Designing a minibinder against a bacterial beta-lactamase hydrolase-like protein

A tryptophan beside an exposed strand edge marks the binding site on this bacterial beta-lactamase hydrolase-like protein. Every structure and every effect described here comes from a computed prediction of the interface, not from measurement.

Target sequence: MSAPNVRGFFDPVTATWTYVVWSATDAQKRCAIIDSVLDFDLHACRTSTVSADAVIDFVRQQGFVVEWILETHIHADHVTAASYIKEKMGGKIAISKHMLDIISTWTPIFQTQEDTPADGSAFDHLFENDEEFTIADMPAKIIHTPGHTPADTTYIVGNAAFVGDTIFLPDVGSGRCDFPGGSAEDSYDSSRKLFALPDDLRIYVGHDYPPEGVRGPQCMATVGEQKTANVRLNLQVGKAEFVAKRKADDNGKAVPPLILPSLQANMRTGKFGKAVNGLQFVKLPLNRM

Starting binder, 63 residues: DDDDDDDDDDREEFEKRARERLKKIKAYRDVVIYADGTIEYFDKKGNLVLLINLKTLEIKVYK

Computed backbone of the complex, before any changes:
């Protein structure tokens, strides 16, 4: 049974890690791409494909076939490149079934129901909780790890878990829980699901915020390292303590700068709504953020 | 038990050296983590700048 090789791409603008995941032994050279980034300049309202093209170039250089384009959640901080990558490379775009809750919450706020399918059919596959699947020749599984959003999921393949924003590196801690449907209580419980995994399992985070002057961006820490050293969630921290601190730190926290384009596009796999006379738009709901 | 103590010291020294090298390579953007514990670090131009092996405790520096 194969364990994965992982290429991480760090976007310094959004602090996002994108991953390419593959097996040394898969004769078909299949890979998965997790949490890709479409560059978005908010002030100019312009997209670019520089970040996604770096991922595509690597995939092409390696001769990989894109099997999966996976999202750990509906991102609030960056636009996914999932549709762009599928157009260029093929593959199936997939996410947790719980993203349907995100659609229900946000499409009334954005008034995007007409071009955001309520059944999630913009995605090629919606995973059930604990669903088993494959990445290349490797057994894979999802687990439901809500808290940051109600829809966060963790992809487990071999000795690797791609946890999105469920937990960060030990010296950073954990993701915010103050978006609609987020729950600090659920976030704590989800960390304990992760801590039940083997101590040497490699946790790959969705974001990294290196302390300035201390280190560059990193993407991985083991379950054991998280259990002993995570500044918010280590085994010495109880649920009530974590919840109180998470809520206090989230109080008054600014929304991510790209929240409006990101939520709207990401519920559609990174597509901006139906064009009007050849033009595409991002809606700016007033007084709702 | 002495072998266990020596292994712990080697791992601790490796971790110190790895941290120091990563601090010096502040501009790396990308990383490849292999199944066998090899980690390759790349600068923003895509050049390999550091290789670490978590199993053998090897550190190799590239320009």
């Amino acid at each position: 049974m194969s364990a994965p090789n992982v290429r991480g791409f760090f976007d310094p603008v959004t602090a996002t890690w994108t991953y390419v995941v593959w097996s040394a032994t898969d004769a078909q050279k299949r890979c998965a791409i997790i949490d890709s980034v479409l560059d978005f300049d908010l002030h100019a309202c312009r997209t670019s494909t520089v970040s996604a093209d770096a991922v595509i170039d690597f995939v092409r250089q390696q001769g990989f076939v894109v099997e999966w384009i996976l999202e750990t959640h509906i991102h609030a901080d960056h636009v996914t490149a999932a549709s762009y990558i599928k157009e260029k490379m093929g593959g199936k775009i997939a996410i947790s079934k719980h993203m349907l809750d995100i659609i229900s919450t946000w499409t009334p706020i954005f008034q995007t129901q007409e071009d955001t399918p309520a059944d999630g059919s913009a995605f090629d596959h919606l995973f059930e909780n604990d669903e088993e699947f494959t990445i290349a020749d490797m057994p894979a599984k999802i687990i439901h790890t809500p808290g940051h959003t109600p829809a966060d999921t963790t992809y487990i393949v071999g000795n690797a878990a791609f946890v999105g924003d469920t937990i960060f590196l030990p010296d950073v801690g954990s993701g915010r829980c103050d978006f609609p449907g987020g729950s600090a209580e659920d976030s704590y419980d989800s960390s304990r699901k992760l801590f039940a995994l083997p101590d040497d399992l490699r946790i790959y985070v969705g974001h990294d915020y290196p302390p300035e002057g201390v280190r560059g961006p990193q993407c991985m820490a083991t379950v054991g390292e998280q259990k002993t050293a995570n500044v918010r969630l280590n085994l010495q921290v109880g649920k009530a303590e974590f919840v109180a601190k998470r809520k206090a730190d989230d109080n008054g926290k600014a929304v991510p700068p790209l929240i409006l384009p990101s939520l709207q596009a990401n519920m559609r796999t990174g597509k901006f709504g139906k064009a009007v006379n050849g033009l595409q738009f991002v809606k700016l709901p007033l007084n709702r953020m | 038990d002495d072998d266990d103590d020596d292994d712990d010291d080697d791992r601790e020294e490796f971790e110190k050296r790895a941290r120091e090298r990563l601090k010096k390579i502040k501009a790396y953007r990308d990383v490849v983590i292999y199944a066998d514990g090899t980690i390759e670090y790349f600068d923003k131009k895509g050049n390999l700048v550091l290789l670490i092996n978590l199993k053998t405790l090897e550190i190799k520096v590239y320009k």

The binder's first strand pairs with the target's edge through backbone hydrogen bonds to target Val6 and Gly8. This places binder Val31 against the tryptophan, target Trp17, while binder Tyr28 rests on a neighbouring target loop at Gly216 and Pro217. Each mutant is made from the current lead, the best design so far, and all mutations are in the binder.

Mutant 1. D30Q+V31I alters the pairing strand, where Asp30 forms a salt bridge with target Arg7 and Val31 touches target Trp17. The mutant is predicted to be a far better binder than the starting design and becomes the current lead. Gln30 hydrogen-bonds to target Arg7, and Ile31 reaches beyond Trp17 to target Gln218 and Cys219. Binder Tyr28 and Tyr41 gain hydrogen bonds to that glutamine, and binder Phe42 meets the arginine. Isoleucine's extra carbon may fill the interface better, but the two mutations' effects cannot be separated.

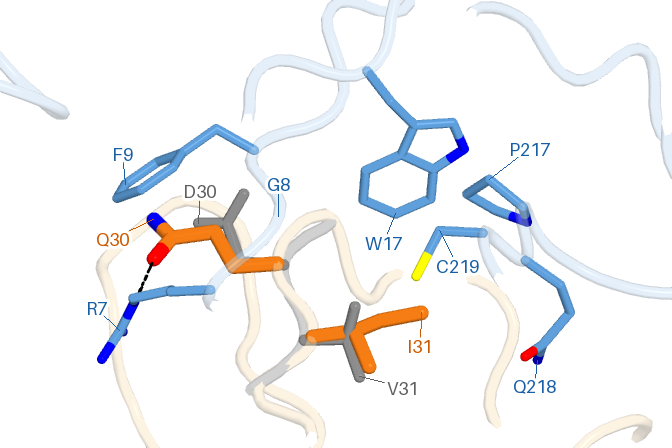
V31I and D30Q near target Arg7, Phe9, Trp17, Gln218 and Cys219, with old side chains gray, new ones orange and target residues blue. These views use one predicted model apiece and draw its polar contacts as dashes; the text goes by what most predictions agree on, which may be fewer bonds.

Mutant 2. K26Q+Q30F+I33V replaces Lys26, which lies along target Gly213, Arg215 and Gly216; Gln30, bonded to target Arg7; and Ile33, which contacts target Tyr204 and Met220. Predicted binding strength shrinks sharply, and the lead stands. Gln26 only grazes the target loop, Phe30 leans on target Arg7 and Phe9, and Val33 trades target Met220 for Arg202. A phenyl ring cannot replace glutamine's hydrogen bond, which may contribute to the loss.

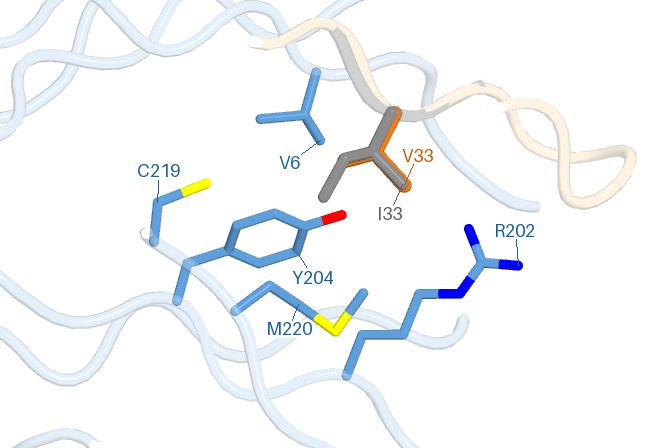
I33V beside target Val6, Arg202, Tyr204 and Met220.

Mutant 3. I31V+I33A+F42M changes Ile31, on target Trp17, Gln218 and Cys219; Ile33, on target Tyr204 and Met220; and second-strand Phe42, on target Arg7. The binder is expected to bind much less tightly, so the mutations are dropped. Met42 still touches the arginine, but Val31 loses target Gln218 and Ala33 keeps only its backbone pairing. Shortening both isoleucines probably leaves too little hydrophobic packing beside the paired strands.

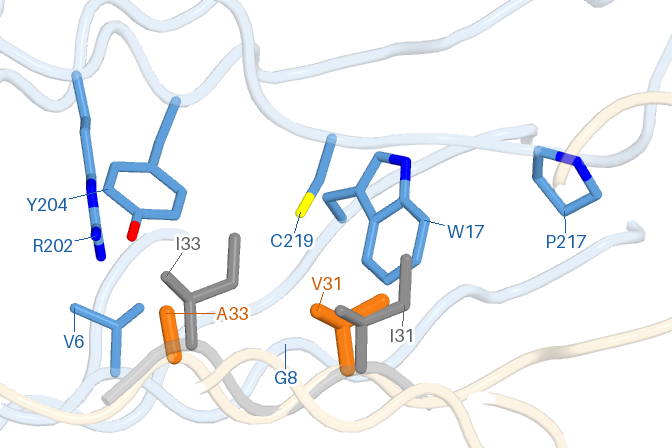
I31V and I33A facing target Val6, Gly8, Trp17 and Tyr204.

Mutant 4. K26Q+A27N+I33V changes Lys26, hydrogen-bonded to the backbone of target Gly213; its loop neighbour Ala27, which has no lasting contact; and Ile33, on target Tyr204 and Met220. Prediction places it above the current lead, which it replaces. Gln26 preserves the lysine's contacts, Asn27 stays free of the target, and Val33 sits against target Arg202 and Tyr204. These contacts do not explain the gain. Mutant 2 shares K26Q and I33V, so the contrast suggests that Q30F hurts, A27N helps, or both.

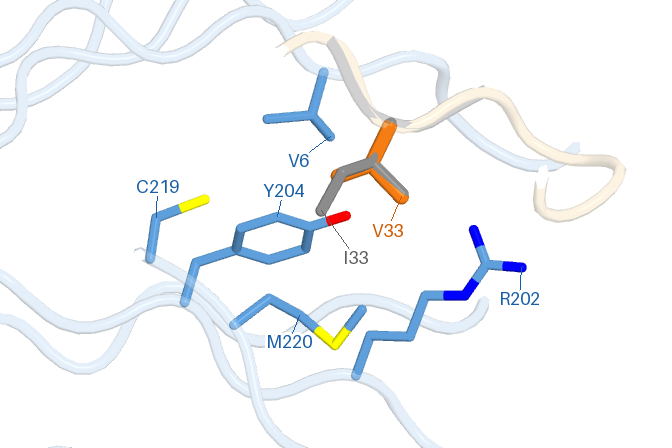
I33V with target Val6, Arg202, Tyr204 and Met220.

Mutant 5. A35V+G46Y enlarges two loop residues. Ala35 touches target Ala3 and bonds through its backbone to target Asn5 and Arg202, while Gly46 has no regular partner. The mutant is modelled as a worse binder than the current lead and is set aside. Val35 keeps alanine's contacts, and Tyr46 brushes target Arg7 and Ala54, so no cause is evident. Crowding at position 35 or loss of glycine's backbone freedom could be responsible.

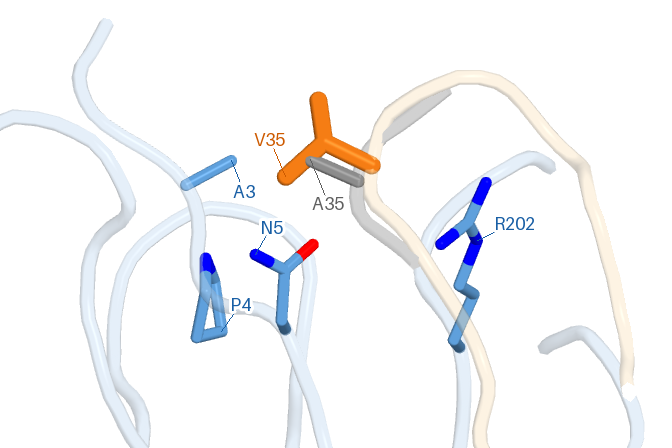
A35V next to target Ala3, Pro4, Asn5 and Arg202.

Mutant 6. Y28F+Y34T+A35K replaces Tyr28, hydrogen-bonded to target Pro217 and Gln218; Tyr34, against target Asn5; and Ala35, against target Ala3. Computed binding strength falls steeply, and the lead is unchanged. The binder cannot be placed reliably, so its new contacts are unknown. Removing a hydroxyl at 28, losing a ring at 34 and adding a long charged chain at 35 are all possible causes.

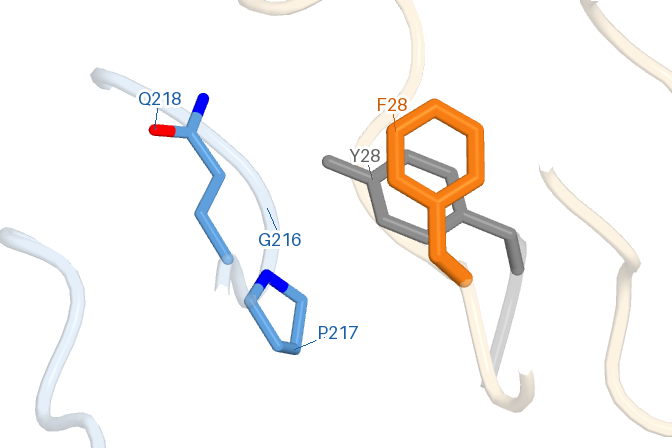
Y28F beside target Gly216, Pro217 and Gln218.

Mutant 7. L22I+K23W+A35L changes helix residues Leu22 and Lys23, which skim the target loop from Val214 to Gln218, together with Ala35, on target Ala3. Binding is expected to be far less tight, and the mutant is discarded. No dependable bound arrangement emerges. As in mutants 5 and 6, position 35 grows, hinting at limited room there, although the helix mutations may also matter.

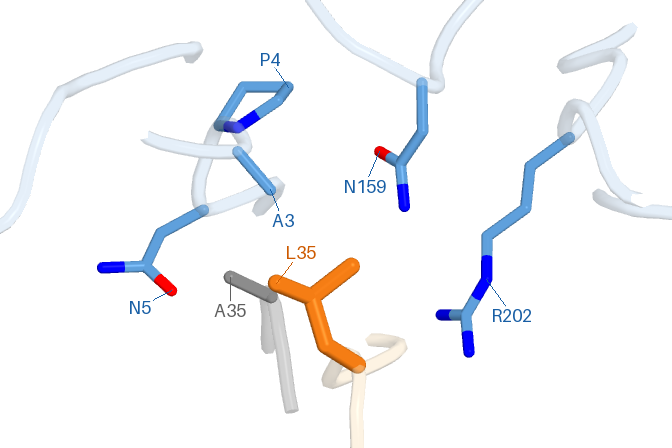
A35L near target Ala3, Asn5, Asn159 and Arg202.

Mutant 8. D9E+L57F alters Asp9 in the helix and Leu57 in the fourth strand, neither in steady contact with the target. Prediction puts it about level with the current lead, which is retained. Glu9 and Phe57 also stay off the target, the likely reason that little changes.

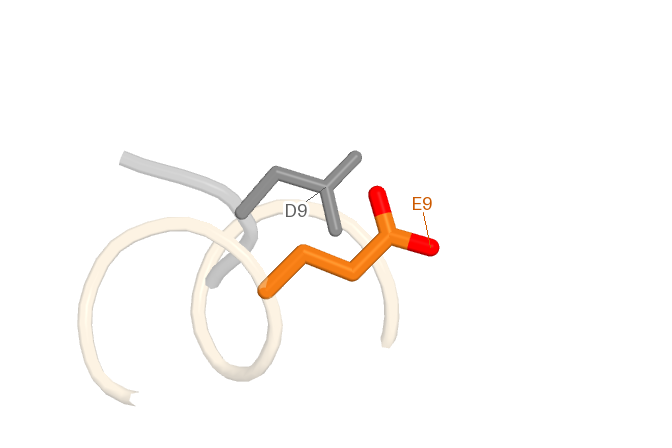
D9E, with no target residue close enough to be drawn.

Mutant 9. I31K+V32L+A35L replaces Ile31, on target Trp17, Gln218 and Cys219; Val32, on target Arg7; and Ala35, on target Ala3. The mutant is predicted to be a far worse binder than the current lead and is not kept. Its position on the target is uncertain. Lysine would bring a charge into largely nonpolar packing, and leucine again enlarges position 35, so either could be costly.

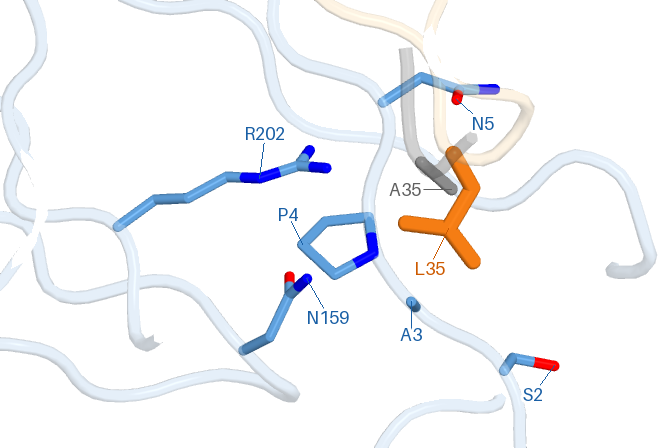
A35L, laid onto the earlier design's pose, near target Ala3, Asn5, Asn159 and Arg202.

Mutant 10. D9E+V32I lengthens Asp9, away from the interface, and Val32, against target Arg7. Predicted binding strength persists at about the same level, and the lead stays. Glu9 finds no partner and Ile32 keeps the arginine contact, suggesting that either beta-branched residue suits this strand position.

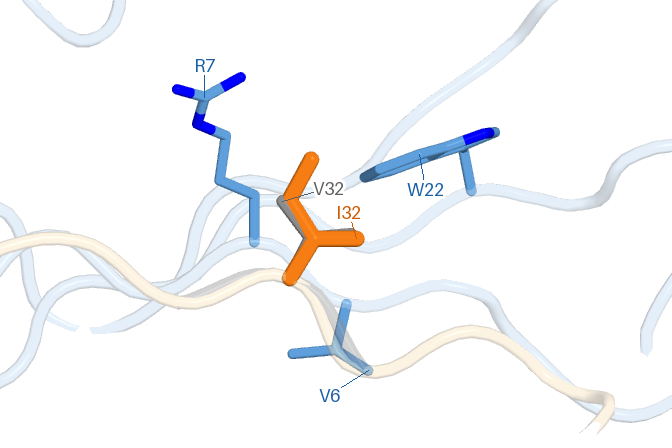
V32I alongside target Val6, Arg7 and Trp22.

Mutant 11. Y28L+R29H changes Tyr28, which covers target Gly216 and Pro217 and hydrogen-bonds to that loop, and Arg29, whose backbone pairs with target Phe10. The binder is expected to bind less tightly, so neither mutation carries forward. His29 keeps the pairing and adds contact with target Pro12. Leu28 touches only target Pro217 and loses the hydrogen bonds. Together with mutant 6, this suggests that tyrosine's combination of ring and hydroxyl matters.

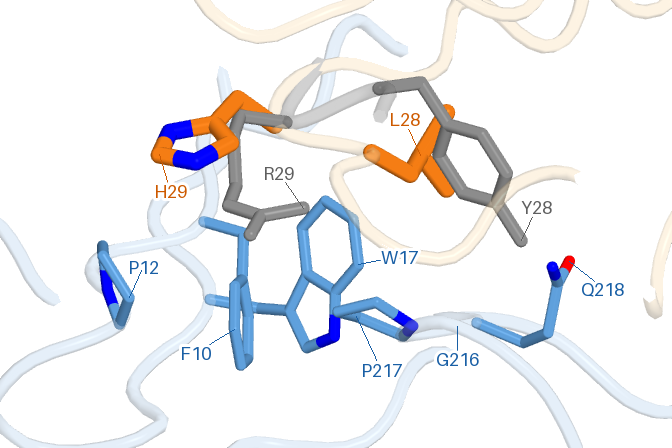
R29H and Y28L with target Phe10, Pro12, Gly216, Pro217 and Gln218.

Mutant 12. I31V+V33Y shortens Ile31, on target Trp17, Gln218 and Cys219, and enlarges Val33, on target Arg202 and Tyr204. Modelling places it roughly level with the current lead, which remains. The Val31 side chain touches only target Trp17, whereas Tyr33 spans target Tyr204, Cys219 and Met220. Packing gained at one position may offset packing lost at the other.

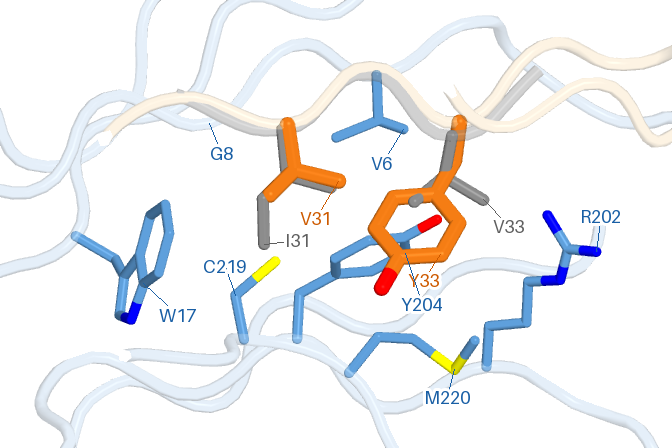
V33Y and I31V facing target Trp17, Tyr204, Cys219 and Met220.

Mutant 13. L22S+Y41S replaces Leu22 in the helix and Tyr41 in the second strand, both in light contact with target Gln218. The mutant is computed to be a much worse binder than the current lead and is dropped. Ser22 hydrogen-bonds to that glutamine, Ser41 loses touch, and binder Tyr28 leaves target Gly216. A new salt bridge from binder Arg19 to target Glu225 does not rescue it. The contacts hardly explain so large a loss; the bulky originals may support the binder's own fold.

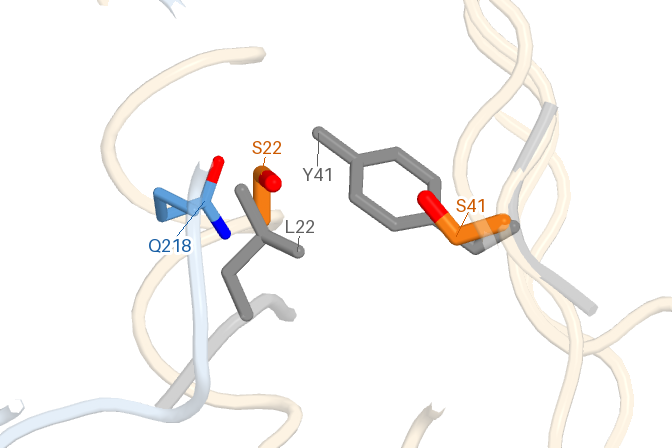
L22S and Y41S near target Gln218.

Mutant 14. K23Y+F42W changes Lys23, which grazes target Val214, and Phe42, on target Arg7. Expected binding strength holds about steady, and the lead is kept. Tyr23 lies against target Gly213 and Val214, and Trp42 maintains the arginine contact. The added aromatic surface may be too peripheral to help.

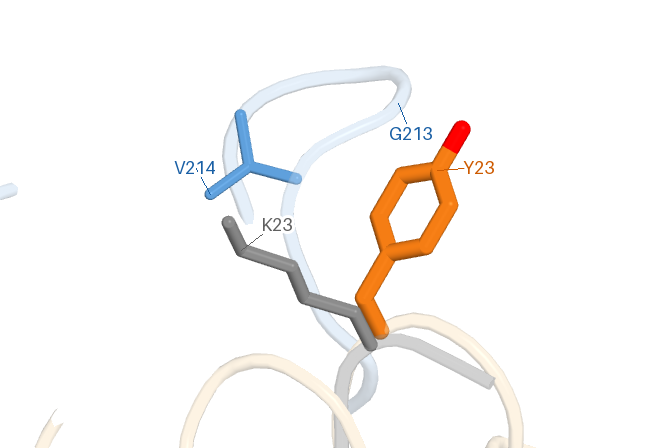
K23Y beside target Gly213 and Val214.

The best design overall is mutant 4. It carries K26Q+A27N+D30Q+V31I+I33V relative to the start and is predicted to bind far better, with a confidently modelled interface.

Final binder: DDDDDDDDDDREEFEKRARERLKKIQNYRQIVVYADGTIEYFDKKGNLVLLINLKTLEIKVYK

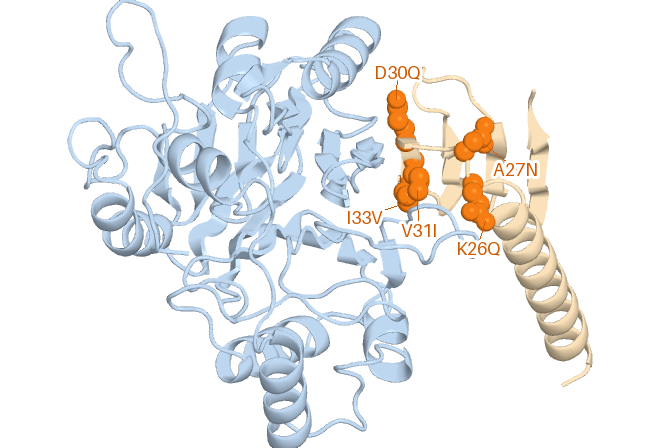
The whole final complex, with the target pale blue, the binder pale orange and side chains that differ from the start as orange spheres.

Against this target, the predictions favor a binder strand paired with target Val6, Gly8 and Phe10. Side-chain preferences are inferred, since mutations always come in groups. Binder position 31 suits a hydrophobic residue such as isoleucine against target Trp17, and position 33 needs enough bulk to reach target Tyr204, as valine, isoleucine and tyrosine do. Around target Arg7, the favored binder residues are glutamine at 30, valine or isoleucine at 32 and an aromatic residue at 42. Binder Gln26 and Tyr28 hold the target loop, and a small Ala35 fits at the strand's end. The predictions argue against charge at 31, phenylalanine at 30, alanine at 33, extra bulk at 35, replacing Tyr28, and cutting both Leu22 and Tyr41 down to serine.